The site on HspR, a putative heat shock protein from Actinomycetes, poses a problem of mixed chemistry. Its helices and loops set hydrophobic side chains among acidic and basic ones, so a binder must cover nonpolar surface without burying charges unpaired. The binder here is a 116-residue nanobody. Every structure and binding effect described is a computational prediction, not a measurement.

Target sequence: MAERDSATPVYGIAVAAELADMNAASLRLLEQKGLLTPARSDGGTRRYSDDDVARLQRVARLRDEGMNIAGIGRVLALEDENAGLRGELEAERAESEALRQREAERG

Starting nanobody: QLQLVESGGGLVQAGGSLRLSCTASGSTSIMGWFRQGPGKEREFVAVIDWSDGSTYYVDSVKGRFTISRDNAKNTLYLQMNSLKSEDTAVYYCAAVRGGNIDFDYWGKGTRVTVSS

Modelled complex:
């Protein structure tokens, strides 16, 4: 459990709903609105990862702050974009550092 | 204290049509239909969201079922066409109030049986 990738789908809908403090119907609504994309088992059963549960818990916190579903969707999209941009910045810094190291070694 | 009362269920032959109704005792922001077939978990069928005008359907009913609402009667409808035996279930009306995302309000259900 602790060594598995956080993206590995392991939970059924009932467990995911309990972990996120939501009912299963609400999870299905979020999926239909494109805010969550759970994996499917070979038998077609929905499976949720630790990342999915964390996202659902974030949704639950925003709900508890009084945000409606449209607002929650916009916040999640901005958070996803922010994480992507931060990852790109980190990668650019690493590449730049590697280039400097190679130039120094040739000097 | 929102109350939801479903009606319109019954026995119908495969290929037939049926229209379900759900009358709400107060205002809602999102309403939908869920169903529970024999030995299965309750599943999403269709929802309508007044805030952005969107409707959503489970893939298995797209093109066959239409969700709609009559605002004057505070009534939700589900028009079910081209019914199949796998549509046999107890159908539940469900609602969200205000800015919430939770379906906290449920009717008692209406039974739909599709015979082949």

Numbering runs sequentially along each chain, not by an antibody scheme. Each design mutates the reference, the best nanobody so far, and residues belong to the binder unless assigned to the target.

## Design 1: CDR2 and CDR3

In S54D/G99R/I101L, the old Ser54 and Gly99 only graze the target, while Ile101 rests against target Met22, Arg63, Ile69 and Ile72. Should these mutations be adopted, the target is predicted to be held far more tightly, and this becomes the reference.

The pose shifts. Asp54 forms a salt bridge with target Lys33, and Arg99 lies against target Arg63 and Asp64. Leu101 contacts target Met22, Leu30 and Arg63 and adds a backbone-to-backbone hydrogen bond with target Asn23. Charge pairing and a better-seated loop probably contribute, though the mutations cannot be separated here.

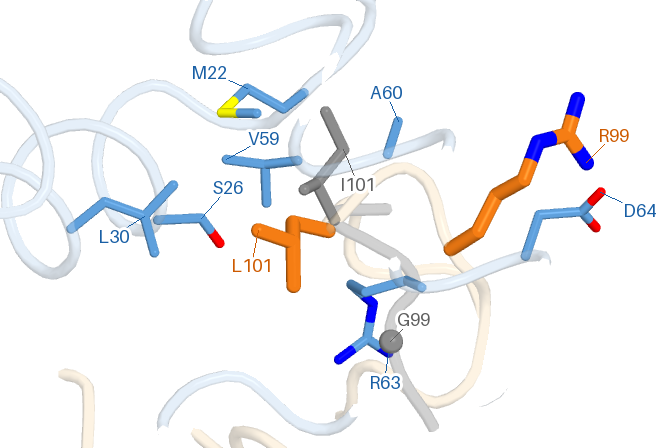
I101L and G99R, old binder overlaid on the new pose, with old side chains gray, new ones orange and target residues, including Met22, Arg63 and Asp64, blue. Each close-up shows one of several predicted models, with close polar atoms joined by dashes; the text follows the consensus of the predictions, so the two can differ.

## Design 2: Positions 47, 54 and 99

V47W/D54L/R99Y replaces residues touching target Ala25, Lys33 and the Arg63–Asp64 pair, respectively. With these applied, predicted binding is greatly reduced, and the reference stays. No reliable pose emerges; losing a salt bridge and crowding the valine's space are plausible causes.

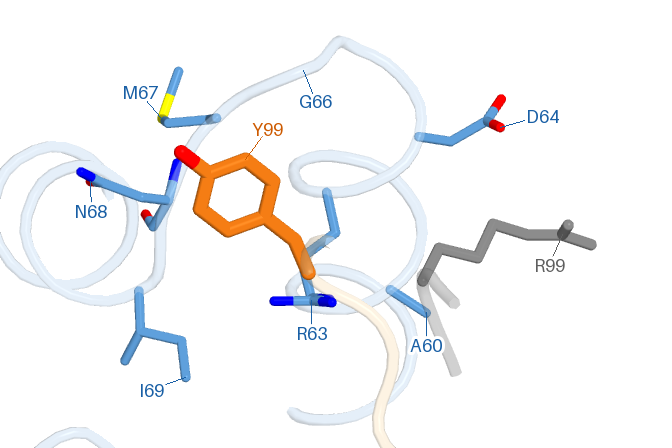
R99Y, overlaid on the reference pose, near target Arg63 and Asp64.

## Design 3: Position 29

S29R changes a CDR1 serine that hydrogen-bonds to target Arg63. Under this variant, interaction is expected to be strongly disfavoured, so serine stays. The binder cannot be placed with confidence, but a long cation beside the target's arginine probably brings both repulsion and crowding.

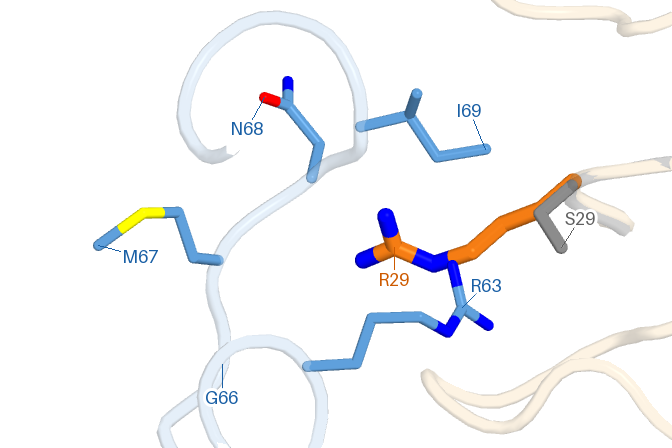
S29R, overlaid on the reference pose, near target Arg63 and Ile69.

## Design 4: Position 47 and CDR3

V47H/G98T/N100D/L101M alters contacts with target Ala25, Arg63, Asp21 and Met22, in that order. Provided these mutations are present, the modelled hold loosens sharply, and they are dropped. The geometry is uncertain. Asp100 may repel target Asp21, and threonine may restrict a backbone that bonded to target Arg63.

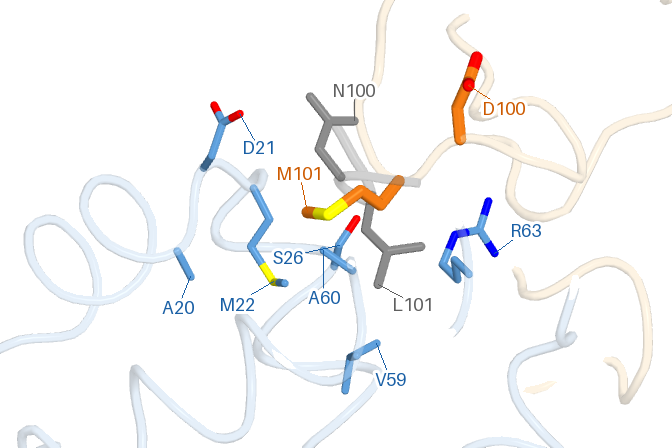
L101M and N100D, overlaid on the reference pose, near target Asp21 and Met22.

## Design 5: Position 55 and CDR3

Before T55R/R97G/N100G/D102N, the Thr55 backbone bonds to target Gln32, Arg97 brushes target Arg63, and Asn100 and Asp102 sit by target Asp21. Benchmarked against the reference, the variant ranks higher for predicted binding and replaces it.

Asn102 now hydrogen-bonds to target Asp21 and Asn23, the Gly100 backbone to target Asp64, and the Leu101 backbone to target Asp21. Arg55 keeps the old backbone bond. Exchanging an acid for an amide plausibly turns repulsion into hydrogen bonding, although that step is not isolated.

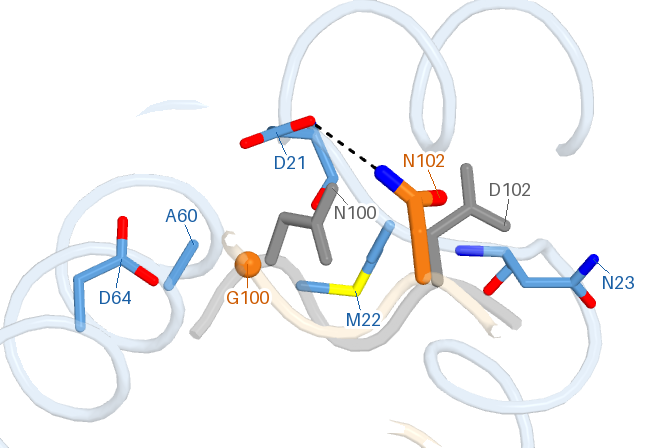
D102N and N100G with target Asp21, Asn23 and Asp64.

## Design 6: Position 101

L101I swaps in an isomer where leucine touches target Met22, Leu30 and Arg63 and bonds through its backbone to target Asp21, Asn23 and Ser26. Computed affinity is greatly diminished versus the reference, so leucine stays.

Isoleucine keeps the packing and even reaches target Ile69, but the backbone bonds to target Asp21 and Asn23 disappear. Branching at the beta carbon, right beside the main chain, probably hinders the conformation that pairs with the target loop.

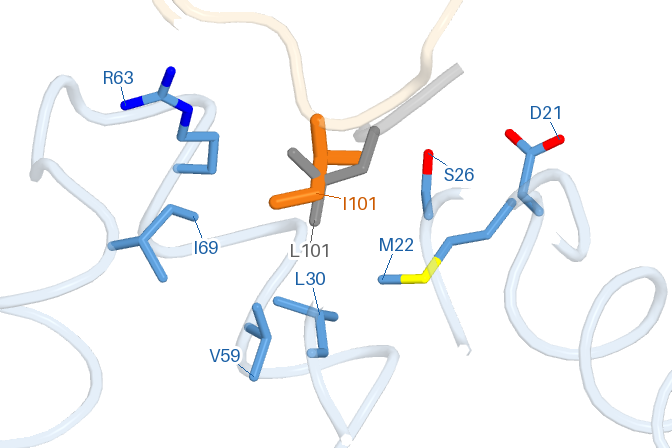
L101I with target Met22, Leu30, Arg63 and Ile69.

## Design 7: Positions 52, 54 and 96

D52W/D54W/V96E replaces two aspartates paired with target Lys33 and a valine that skims target Ser26 and Arg63. Should it be adopted, the target is predicted to be held far more weakly, so it is set aside. There is no dependable structure, but tryptophans cannot supply the two salt bridges, a likely cost.

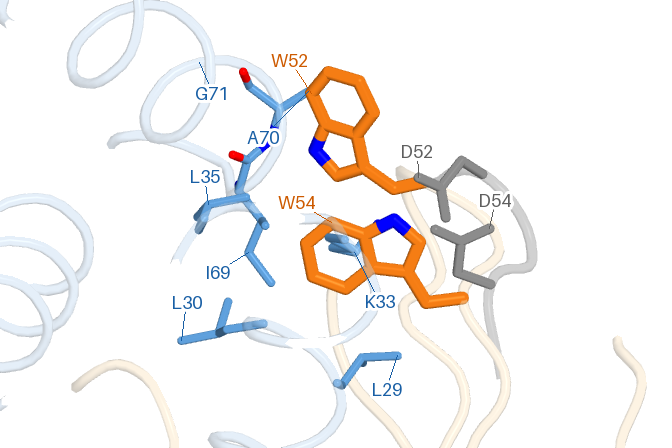
D54W and D52W, overlaid on the reference pose, around target Lys33.

## Design 8: Positions 54, 99 and 101

D54S/R99G/L101F changes the salt-bridge partners of target Lys33 and Asp21, plus the leucine against target Met22. With these applied, predicted binding is roughly maintained, and the reference is unchanged.

Ser54 hydrogen-bonds to target Lys33, while Gly99 makes little contact. Phe101 spreads further, reaching target Val59, Ala60 and Ile69, and preserves the backbone bond with target Asn23. Its broader packing may offset the lost salt bridges.

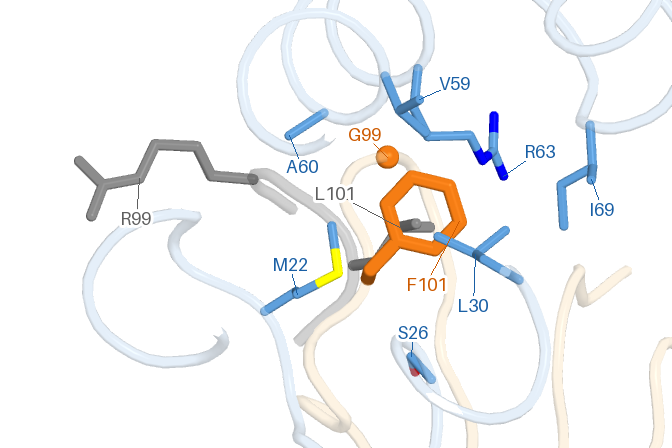
L101F and R99G with target Met22, Val59, Ala60 and Arg63.

## Design 9: Positions 49, 55 and 101

In D49E/R55I/L101Q, the outgoing residues meet target Lys33, Gln32 and the Met22 patch, respectively. Under this variant, the modelled interaction is heavily disfavoured, and nothing carries forward. The pose is unresolved. Glutamine may suit the nonpolar patch poorly, and the longer glutamate may misplace its charge.

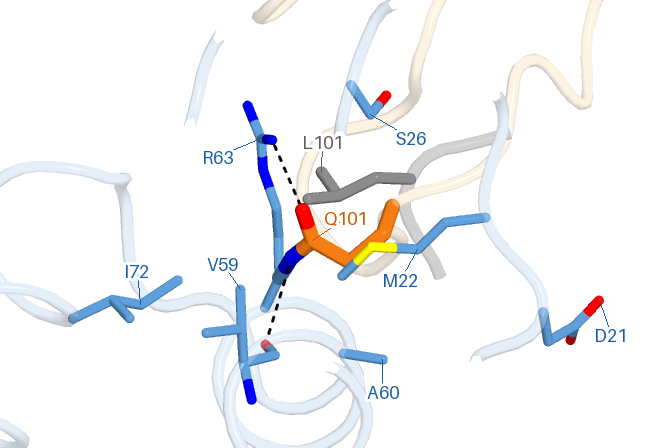
L101Q with target Met22, Val59 and Arg63.

## Design 10: CDR1 and CDR3

S29N/G97E/R99N/L101K changes three neighbours of target Arg63, along with Arg99, which pairs with target Asp21. Provided these mutations are present, the hold is expected to loosen greatly, so the reference stands. With no trustworthy pose, the cost of burying lysine at 101 is only one candidate explanation.

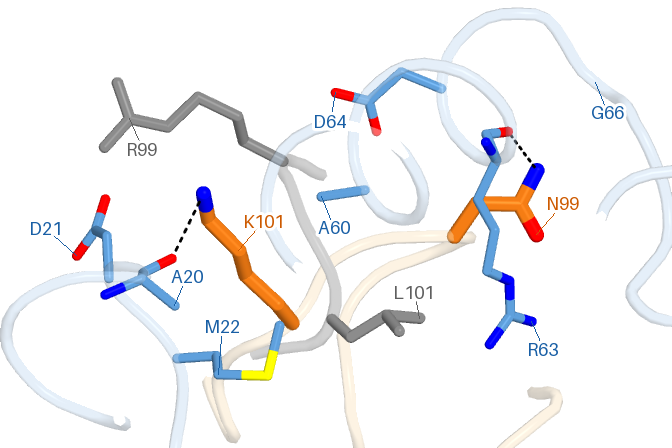
L101K and R99N with target Asp21, Met22 and Arg63.

## Design 11: Positions 49, 56 and 101

D49N/Y56Q/L101R replaces an acid paired with target Lys33, a tyrosine hydrogen-bonded to target Arg28, and the leucine beside target Arg63. Benchmarked against the reference, it ranks far lower for predicted binding and is discarded. Contacts cannot be assigned, but a neutralised acid and a cation near target Arg63 could both hurt.

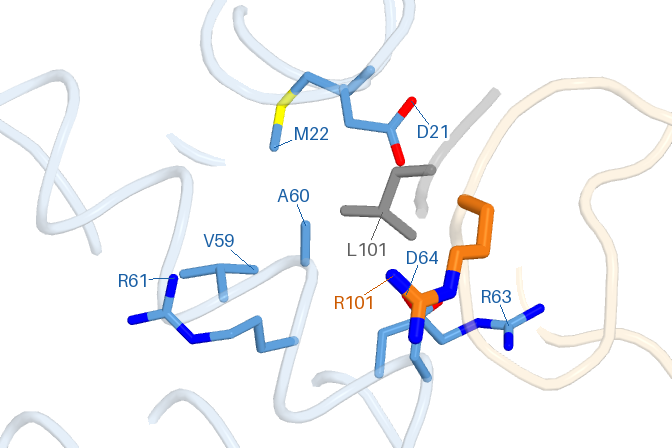
L101R, overlaid on the reference pose, near target Met22 and Arg63.

## Design 12: Four starting residues

D54S/R55T/R99G/L101I restores starting residues where the reference meets target Lys33, Gln32, Asp21 and Met22. Computed affinity is much diminished, and the reference remains.

Ser54 and Gly99 behave as in design 8, and Thr55 keeps the bond to target Gln32. Ile101, however, again lacks backbone pairing with target Asp21 and Asn23. Read alongside design 6, this suggests that isoleucine is the main liability.

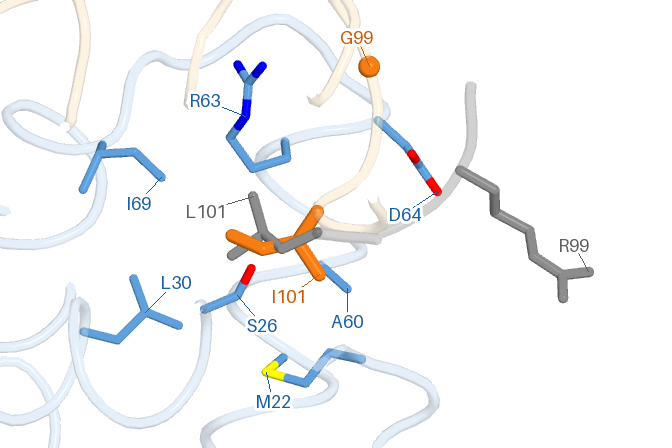
L101I and R99G with target Met22, Leu30 and Arg63.

## Design 13: Position 100

G100N adds a side chain where the glycine backbone bonds to target Asp64. Should it be adopted, the target is predicted to be held more weakly, so glycine stays.

Asn100 hydrogen-bonds to target Asp21 and touches target Ala60, but the old bond goes, as do Leu101's backbone bonds with target Asp21 and Asn23. The side-chain contacts seem to come at the expense of more valuable main-chain ones.

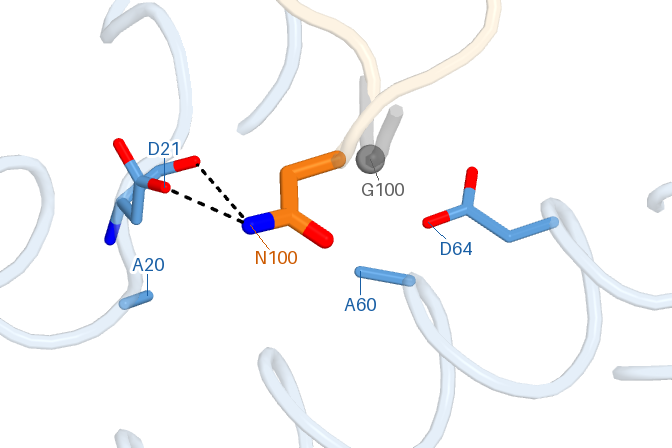
G100N with target Asp21, Ala60 and Asp64.

## Design 14: Position 28

T28V exchanges a hydroxyl for a methyl on a CDR1 residue with no persistent target contact. With it applied, predicted binding is enhanced, and this becomes the reference.

Val28 makes no lasting contact either. Elsewhere, Arg99 gains contact with target Asp64 and Gly100 a backbone bond to target Arg63. Leu101 trades packing against target Leu30 for Ser26 and loses its bond to target Asp21. An indirect effect on loop shape is possible, but the contacts do not clearly explain the gain.

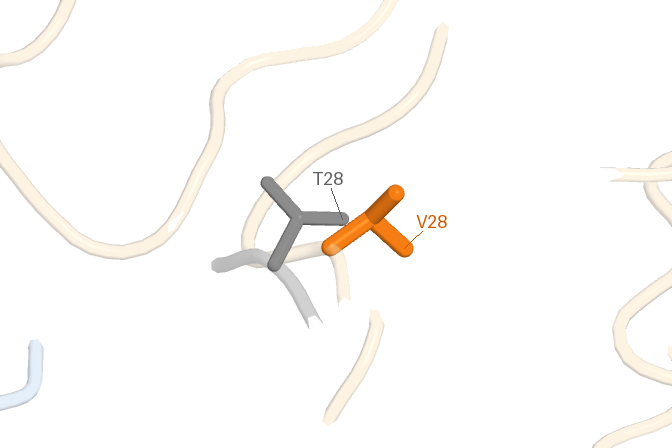
T28V, with no target residue close enough to draw.

## Design 15: Positions 47, 56, 101 and 102

V47F/Y56H/L101S/N102R alters contacts with target Ala25, Arg28, Met22 and Asp21, respectively. Under this variant, interaction is predicted to be strongly disfavoured, and it is not kept. No convincing pose appears. Serine probably covers too little nonpolar surface, and arginine may not reproduce the asparagine's hydrogen bonds.

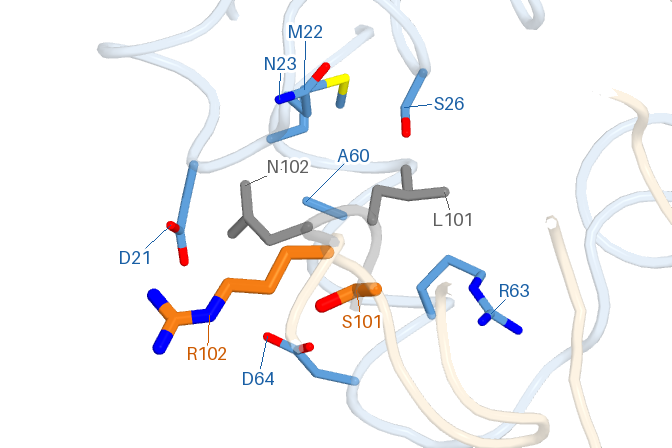
L101S and N102R, overlaid on the reference pose, near target Asp21, Met22 and Asn23.

## Design 16: Positions 54, 55, 99 and 100

D54R/R55T/R99G/G100S changes residues bonded to target Lys33, Gln32, Arg63 and Asp64. Provided these mutations are present, the computed hold loosens severely, so the reference stands. Placement is uncertain, but Arg54 would presumably repel target Lys33, and serine may constrain the turn at 100.

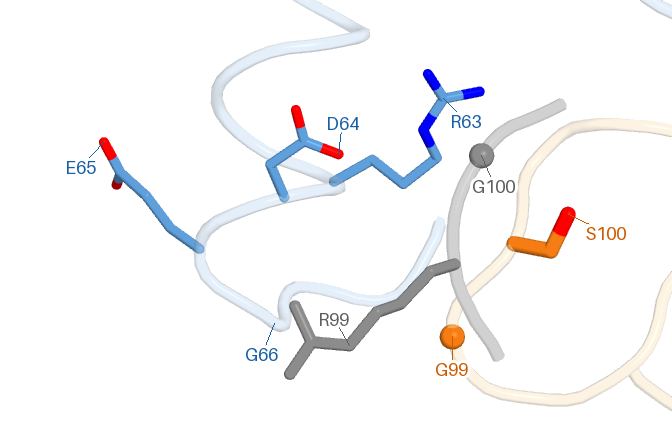
R99G and G100S with target Arg63 and Asp64.

## Design 17: Positions 52, 54, 99 and 103

D52Y/D54Q/R99H/F103Q replaces two acids at target Lys33, the arginine at target Asp64 and the phenylalanine against target Asn23. Benchmarked against the reference, it ranks far lower for predicted binding and is dropped. No pose is secure, though the loss of two salt bridges is again a reasonable suspect.

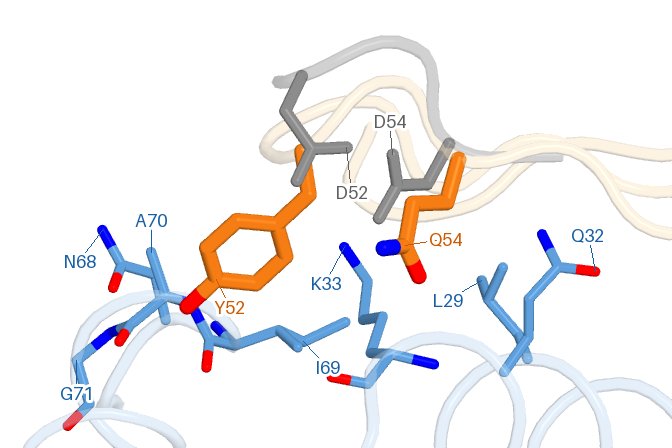
D52Y and D54Q, overlaid on the reference pose, near target Gln32 and Lys33.

## What the predictions favour

The best overall is design 14, which carries T28V/S54D/T55R/R97G/G99R/N100G/I101L/D102N. Its predicted binding is far better than that of the start, and its interface is modelled with confidence.

Final nanobody: QLQLVESGGGLVQAGGSLRLSCTASGSVSIMGWFRQGPGKEREFVAVIDWSDGDRYYVDSVKGRFTISRDNAKNTLYLQMNSLKSEDTAVYYCAAVGGRGLNFDYWGKGTRVTVSS

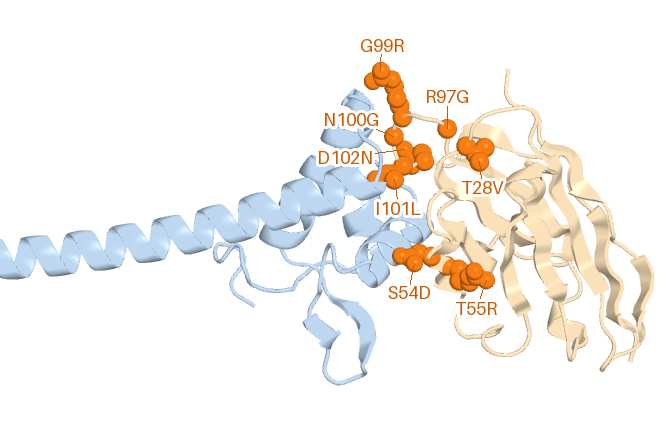
The final complex, target pale blue and binder pale orange, with side chains that differ from the start as orange spheres.

The predictions favour a CDR3 whose backbone bonds to target Asn23 and Ser26 as well as target Arg63 and Asp64. Position 101 suits a hydrophobic side chain without beta branching: leucine, or perhaps phenylalanine, which appears only alongside other mutations. Glycine is preferred to asparagine at 100, and a neutral amide at 102 appears to suit target Asp21.

Around that loop, the favoured arrangement has Asp49, Asp52 and Asp54 surrounding target Lys33, Tyr56 against target Arg28, Phe44 and Val47 over target Ala25, and the small Ser29 bonding to target Arg63. Valine at 28 helps for reasons that remain unclear.

The predictions argue most directly against isoleucine at 101 and arginine at 29. Less certainly, since the mutations come in groups, they disfavour polar or charged residues at 101 and replacing the acids around target Lys33 with bulky or basic side chains.